The starting design was an antibody Fv of 234 residues, and it had no dependable predicted position on its target, a phage ABA sandwich domain-containing protein from Pseudomonadota.

Target sequence: MDDRELLELAAKAAGIVVQWKEDGRSFQVVRGLPFTWNPLTDDGDALRLAAGLCLNVLSSEACVVVEDEKGVECIEYFYGPEDYTSGWRRAIVRAAAAIGRAM

Starting design: VH: QVQLVQSGAEVKKPGASVKVSCKASGYTFTDYHMHWVRQAPGQGLEWMGYIRPDSGGTSYHQNFKDRVTMTRDTSISTAYMELSRLRSDDTAVYYCARGKKPPGESGILAIWGQGTTVTVSS VL: DIVMSQSPSSLSASVGDRVTITCKSSQSLYHYHLKKNFLAWYQQKPGKSPKLLIYWASTRESGVPDRFSGSGSGTDFTLTISSLQPEDFATYYCQQFYSGITFGQGTKLEIK

Folding the sequences together gives this model.
């Protein structure tokens, strides 16, 4: 699943209509104004996505597990601290996308 | 058959750089992570870092991050490790090693190259 | 780094002996959610590349003889060779992959 499909499904789960600029950047429109929205690359967008969907984030030095109460589970593995934040964001987006796919 | 074939032995002077290649065959190169591990004469194994060939993303052990660069060329299924500012204690056999299938098993080093001897002497 | 300590550093044994090598990590390698220990064992013969024997502490890699077994959890792990063969002369390494990768210092096994 490519990143565009992930972001569209994650947005669906969050009740967001994601839109795309010609250069490939993703955004949402709030009260007529465009705001960049990409939880794969933005820590704040990822945190708000996880919080809004009530995802549990269970992290260790080896991996992060992101899950909900209904059986969605996504795992991203680490091989050093450079993987931590990008792995968190990806696990959150993958979990959100799984919720959106089921909707 | 899965195989990792490394470049030949190198002799370098202190202060130089060395670039070791690791050509993969028998599997989809971009589906697996590639690690580099070295072994000084008579010593144990020392992990240096890894590369994700699909993205080119890397993570390096703290002892090497100032001096190591890991790259790949997906068109020829080849990973590279370059170590700069060589010193005599960098004399070692350098291995590439492929992890088992992601996710979760990429740190389990199932397939190893034959090793490349790098000798650093004045 | 997670420090991996092997014991003994070397040992000699006869063909047919049961051999036990231990490995201790400076922190737990057990993941509560995955219910797995992030530990592997390797064999290295002189002049050769390491060969994977055991992963997830107790899972034998394909093609590895069943006389090799791994056990333990948390911080204490054991590699056992139930009936030593002449081809088992080698150095054995444990490896953690919980946080980065580190190896034990090795255990040299010599056949009498």
């Amino acid at each position: 699943m490519d990143d565009r499909e992930l972001l569209e499904l994650a947005a669906k789960a969050a009740g967001i209509v994601v839109q795309w600029k010609e250069d490939g950047r993703s955004f949402q429109v709030v009260r007529g104004l465009p705001f960049t929205w990409n939880p794969l690359t933005d820590d704040g967008d990822a945190l708000r996505l996880a919080a809004g969907l009530c995802l549990n984030v269970l992290s260790s030095e080896a991996c992060v597990v992101v899950e909900d109460e209904k059986g969605v589970e996504c795992i991203e593995y680490f091989y050093g601290p450079e993987d931590y934040t990008s792995g968190w964001r990806r696990a959150i987006v993958r979990a959100a996308a799984a919720i959106g796919r089921a909707m | 058959q899965v195989q990792l074939v490394q470049s030949g032995a190198e002799v370098k002077k202190p202060g130089a750089s060395v670039k070791v290649s690791c050509k993969a065959s028998g599997y989809t190169f971009t589906d697996y992570h590639m690690h580099w591990v070295r072994q000084a004469p008579g010593q144990g194994l020392e992990w240096m870092g890894y590369i994700r060939p699909d993205s080119g993303g890397t993570s390096y052990h703290q002892n090497f991050k100032d001096r190591v660069t890991m790259t790949r060329d997906t068109s020829i299924s080849t990973a590279y490790m370059e170590l700069s500012r060589l010193r005599s204690d960098d004399t070692a056999v350098y291995y590439c090693a492929r992890g088992k299938k992601p996710p979760g098993e990429s740190g389990i080093l199932a397939i190893w190259g034959q090793g490349t001897t790098v000798t650093v002497s004045s | 780094d997670i420090v991996m300590s092997q014991s003994p550093s070397s040992l000699s044994a006869s063909v047919g002996d049961r051999v036990t090598i231990t490995c201790k990590s400076s922190q737990s390698l057990y993941h509560y959610h995955l219910k797995k220990n992030f530990l592997a064992w390797y064999q290295q013969k002189p002049g050769k590349s390491p060969k994977l024997l055991i992963y997830w502490a107790s899972t034998r890699e394909s093609g590895v003889p069943d006389r090799f077994s791994g056990s333990g959890s948390g911080t204490d792990f054991t590699l056992t060779i139930s009936s030593l063969q002449p081809e088992d002369f080698a150095t054995y390494y444990c490896q953690q992959f919980y946080s980065g990768i580190t190896f034990g210092q090795g255990t040299k096994l010599e056949i009498k």

Every structure and binding effect here came from computation, not measurement. Residues are numbered sequentially along each chain, not by an antibody scheme.

The first round tried light-chain S99N in CDR-L3, where the serine had no assignable partner. The variant ranked worse than the starting design. With an amide in place of the hydroxyl, the antibody's position stayed uncertain, so no contact explained the drop.

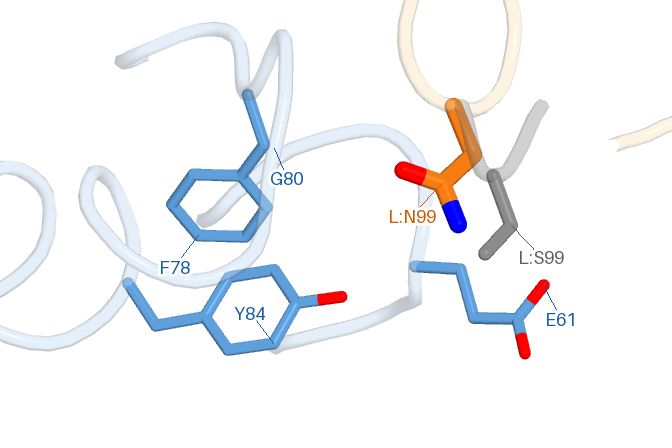
Light-chain S99N, with the old side chain in gray, the new one in orange, and target Glu61, Phe78, Gly80 and Tyr84 in blue. The close-ups each come from a single predicted structure, whose polar contacts are dashed; the text follows the consensus of the predictions, so the two can differ.

Round two combined heavy-chain Y50R/G104E, in CDR-H2 and CDR-H3, with light-chain Y98Q in CDR-L3, all at positions without defined contacts. The set was predicted to be damaging. It removed two aromatic rings and added two charges without settling the antibody, and no single replacement could be blamed.

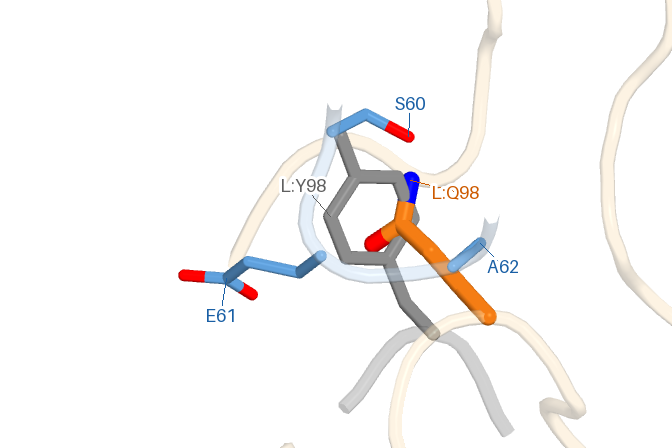
Light-chain Y98Q beside target Ser60, Glu61 and Ala62.

Round three returned to the unplaced light-chain Ser99 with S99T, which keeps the hydroxyl and adds a methyl group. Predicted affinity was lower. No clear binding mode emerged, and the starting design remained the current lead.

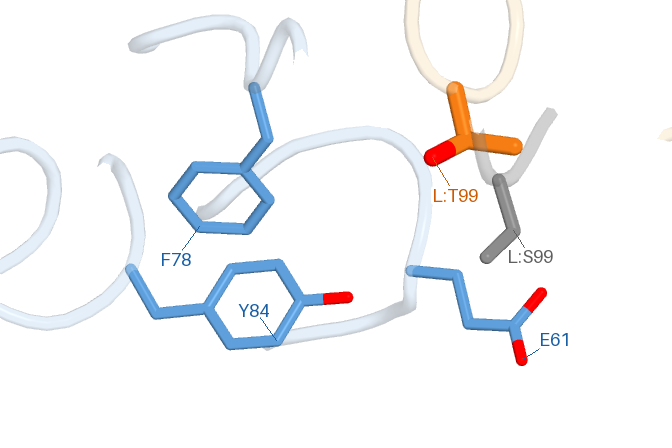
Light-chain S99T with target Glu61, Phe78 and Tyr84.

In round four, heavy-chain G104L gave a hydrophobic side chain to a CDR-H3 glycine with no established contacts. This design ranked far better and became the current lead. The antibody now had a defined site on the target's strands and adjoining loops, where the leucine grazed target Cys63, Ile75 and Tyr77. Such light contact seemed too little to explain the whole gain, so leucine may also have restricted a flexible loop.

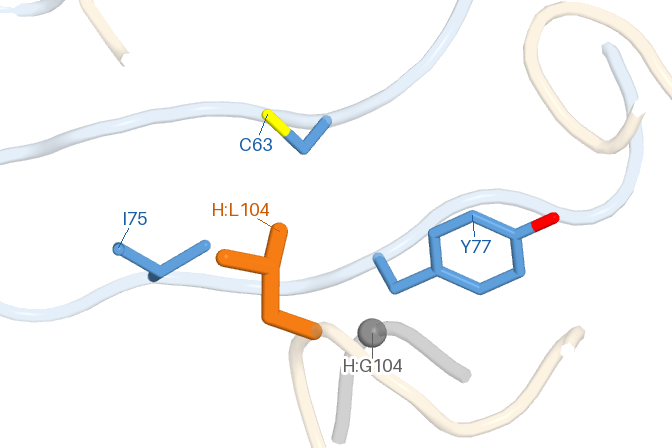
Heavy-chain G104L with target Cys63, Ile75 and Tyr77.

Round five tested light-chain F97W in CDR-L3. The phenylalanine lay against target Tyr77 and hydrogen-bonded to it through its backbone. The replacement was expected to hurt badly. The antibody could no longer be placed reliably, perhaps because this version of the interface could not accommodate the larger ring.

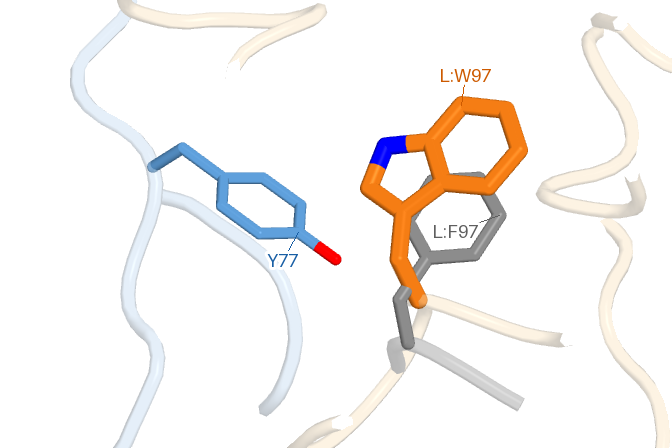
Light-chain F97W next to target Tyr77.

Light-chain H33L, in round six, replaced a CDR-L1 histidine that rested on target Leu58 and Val65. It ranked far worse than the current lead, and the binding mode became uncertain. Leucine would ordinarily suit those hydrophobic strand residues, so the contacts offered no explanation.

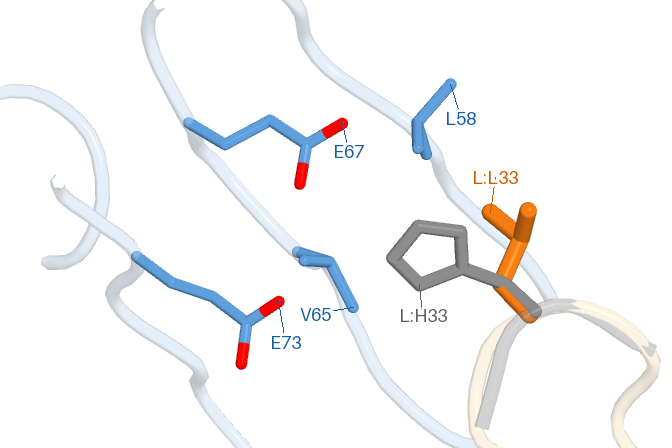
Light-chain H33L, overlaid on the earlier pose, with target Leu58, Val65, Glu67 and Glu73.

Round seven made light-chain G100F, at a CDR-L3 glycine whose backbone hydrogen-bonded to the backbone of target Tyr79. Predicted affinity was much lower, with no trustworthy pose. The added bulk, or the loss of glycine's flexibility, may have disturbed the loop in this setting.

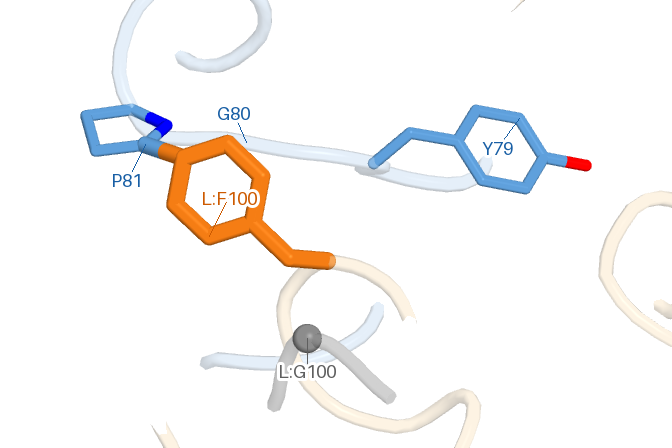
Light-chain G100F with target Tyr79, Gly80 and Pro81.

In round eight came light-chain Y98K. The tyrosine leaned on target loop residues Glu61 and Ala62 and shared a backbone hydrogen bond with the latter. Lysine was predicted to be highly damaging and left the complex unresolved. A positive charge near a glutamate looks attractive, but the ring's flat packing surface probably mattered more.

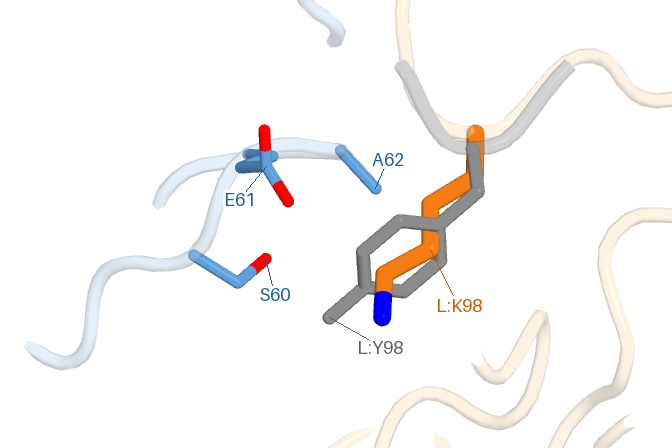
Light-chain Y98K, superimposed on the earlier pose, with target Ser60, Glu61 and Ala62.

Round nine revisited the histidine over target Leu58 and Val65 with light-chain H33I. This too ranked far worse and lost the defined pose. Two aliphatic side chains had now fared alike, suggesting that the current lead depended on histidine's shape or polarity there.

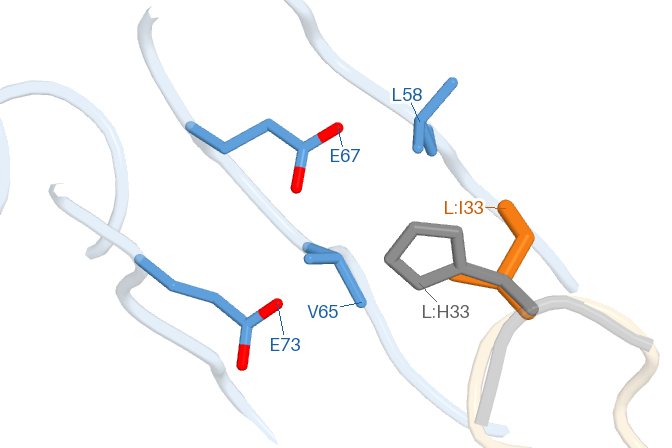
Light-chain H33I, laid onto the earlier pose, with target Leu58, Val65, Glu67 and Glu73.

Round ten switched chains for heavy-chain H33A, at a CDR-H1 histidine that both hydrogen-bonded to target Tyr79 and pressed against it. Predicted affinity fell sharply, and the antibody's placement became unclear. Alanine's methyl group can supply neither that bond nor much packing, a likely reason for the loss.

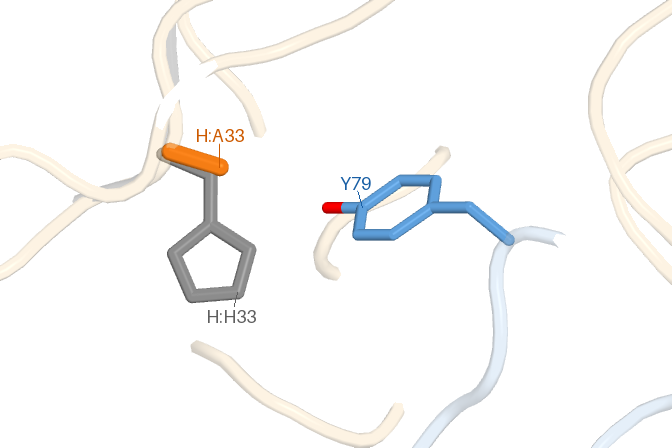
Heavy-chain H33A, overlaid on the earlier pose, with target Tyr79.

Heavy-chain P103S followed in round eleven, replacing a CDR-H3 proline that sat against target Ile75. It was expected to hurt greatly and gave no convincing pose. Serine probably cost both a nonpolar contact and the rigidity that proline lends a loop.

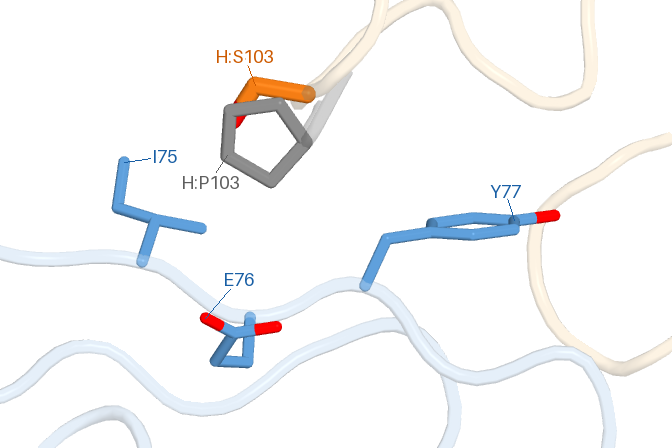
Heavy-chain P103S, superimposed on the earlier pose, with target Ile75, Glu76 and Tyr77.

Round twelve applied light-chain H31D/H33L/G100F to the current lead, which still carried only heavy-chain G104L. In CDR-L1, His31 hydrogen-bonded to target Ser60 and touched target Cys63, while His33 covered target Leu58 and Val65. Light-chain Gly100 held its backbone bond to target Tyr79. The combination ranked better and became the current lead.

Light-chain Asp31 kept the bond to target Ser60, and light-chain Leu33 spread across target Leu58, Ser59, Ser60, Cys63 and Val65. Light-chain Phe100 retained the backbone bond while laying its ring along target Tyr79, Gly80 and Pro81. Elsewhere, heavy-chain Ser106 met target Tyr77 and light-chain Leu34 met target Cys63. In exchange, heavy-chain Trp47 left target Tyr79, and hydrogen bonds disappeared between heavy-chain Tyr50 and target Asp83 and between light-chain Tyr98 and target Ala62.

Two of these replacements had each ranked far worse alone. Together, the three may have allowed a small shift that made room for the new hydrophobic side chains, but none could take individual credit.

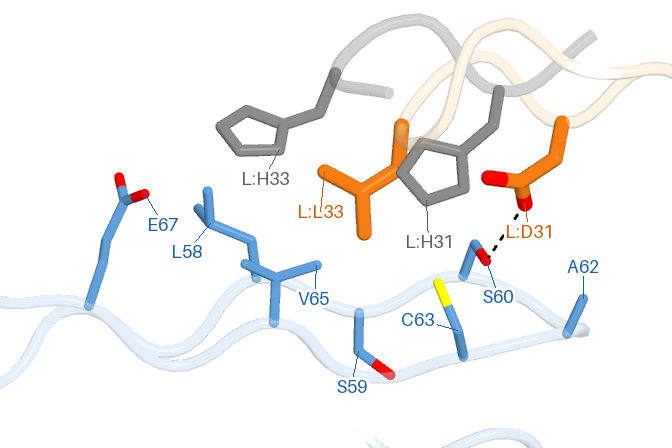
Light-chain H31D/H33L with target residues including Leu58, Ser59, Ser60, Cys63 and Val65.

Round thirteen tried light-chain F38V, at a CDR-L1 phenylalanine that bridged target Ala62 and Tyr77. The replacement was predicted to be damaging and was not kept. Valine, apparently too short for the gap, made no lasting target contact. Heavy-chain Ser106 also lost target Tyr77, although light-chain Asp31 picked up target Ala62.

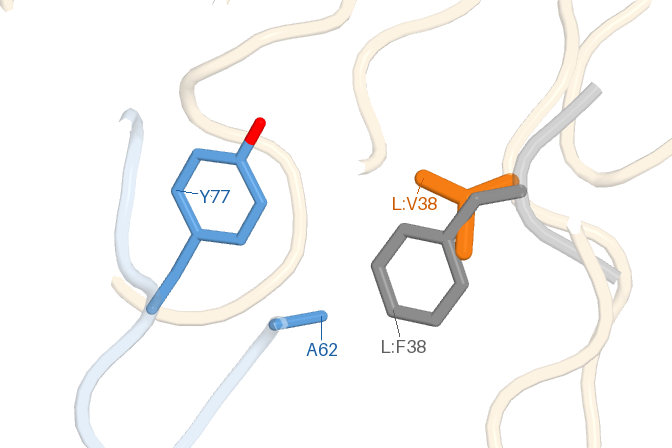
Light-chain F38V with target Ala62 and Tyr77.

Round fourteen repeated light-chain F97W, with the phenylalanine still packed against target Tyr77 and bonded to it through its backbone. This time predicted affinity was higher, and the variant became the current lead. Tryptophan kept both interactions, while light-chain Leu33 lost touch with target Cys63. The contacts did not explain the reversal from round five, though the three intervening replacements may have created space for a broader ring.

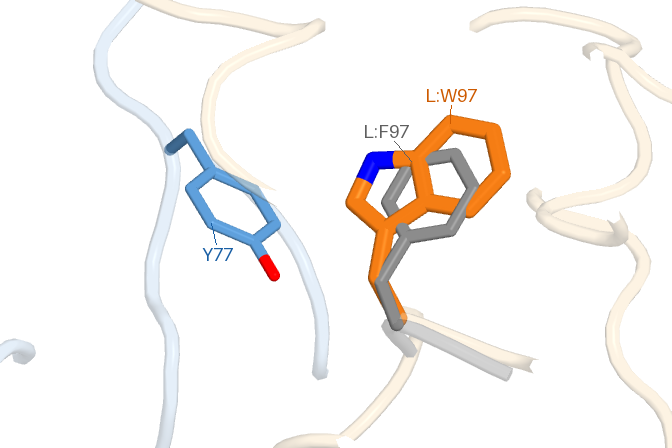
Light-chain F97W alongside target Tyr77.

In round fifteen, heavy-chain L104G restored the original glycine in place of the leucine, which by now packed against target Ile75. The variant ranked far worse and was dropped. Glycine only brushed target Tyr77, and light-chain Trp97 lost both its interactions with that residue. Heavy-chain Ser106 moved from target Tyr77 to Tyr79, heavy-chain Pro103 reached target Tyr77, and heavy-chain Arg52 formed a salt bridge with target Asp83. Those gains did not compensate, suggesting that the leucine helped hold the wider interface in register.

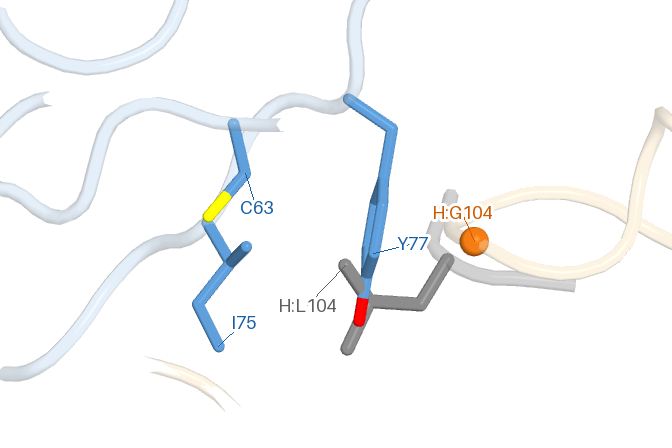
Heavy-chain L104G with target Cys63, Ile75 and Tyr77.

The best design was the one from round fourteen, carrying heavy-chain G104L and light-chain H31D/H33L/F97W/G100F. It ranked far better than the start, although its predicted interface was only moderately confident.

Final design: VH: QVQLVQSGAEVKKPGASVKVSCKASGYTFTDYHMHWVRQAPGQGLEWMGYIRPDSGGTSYHQNFKDRVTMTRDTSISTAYMELSRLRSDDTAVYYCARGKKPPLESGILAIWGQGTTVTVSS VL: DIVMSQSPSSLSASVGDRVTITCKSSQSLYDYLLKKNFLAWYQQKPGKSPKLLIYWASTRESGVPDRFSGSGSGTDFTLTISSLQPEDFATYYCQQWYSFITFGQGTKLEIK

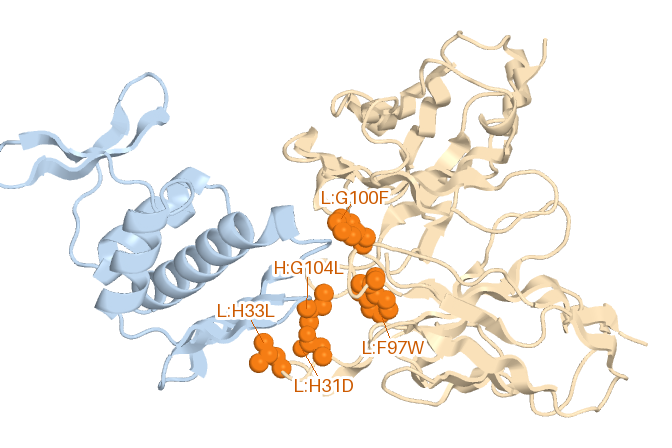
The final complex, with the target in pale blue, the antibody in pale orange and the side chains that differ from the start as orange spheres.

Against this target, the predictions favored a binder built around target Tyr77 and Tyr79. The first took aromatic packing from light-chain Phe38 and Trp97, supported by heavy-chain Ser106. The second took hydrogen bonds from heavy-chain His33 and His35, and packing from heavy-chain Tyr50 and light-chain Phe100. The clearest single preference was for hydrophobic heavy-chain Leu104 beside target Ile75, with heavy-chain Pro103 preserved next to it.

Along target Leu58 to Cys63, the modelled interface paired nonpolar cover from light-chain Leu33, Leu34 and Tyr98 with hydrogen bonds from light-chain Gln27, Asp31 and Tyr32. The predictions argued against shrinking heavy-chain His33, heavy-chain Leu104 or light-chain Phe38, and against trading light-chain Tyr98 for lysine. They also argued against introducing light-chain Leu33, Trp97 or Phe100 in isolation, since each was favored only in the company of other light-chain replacements.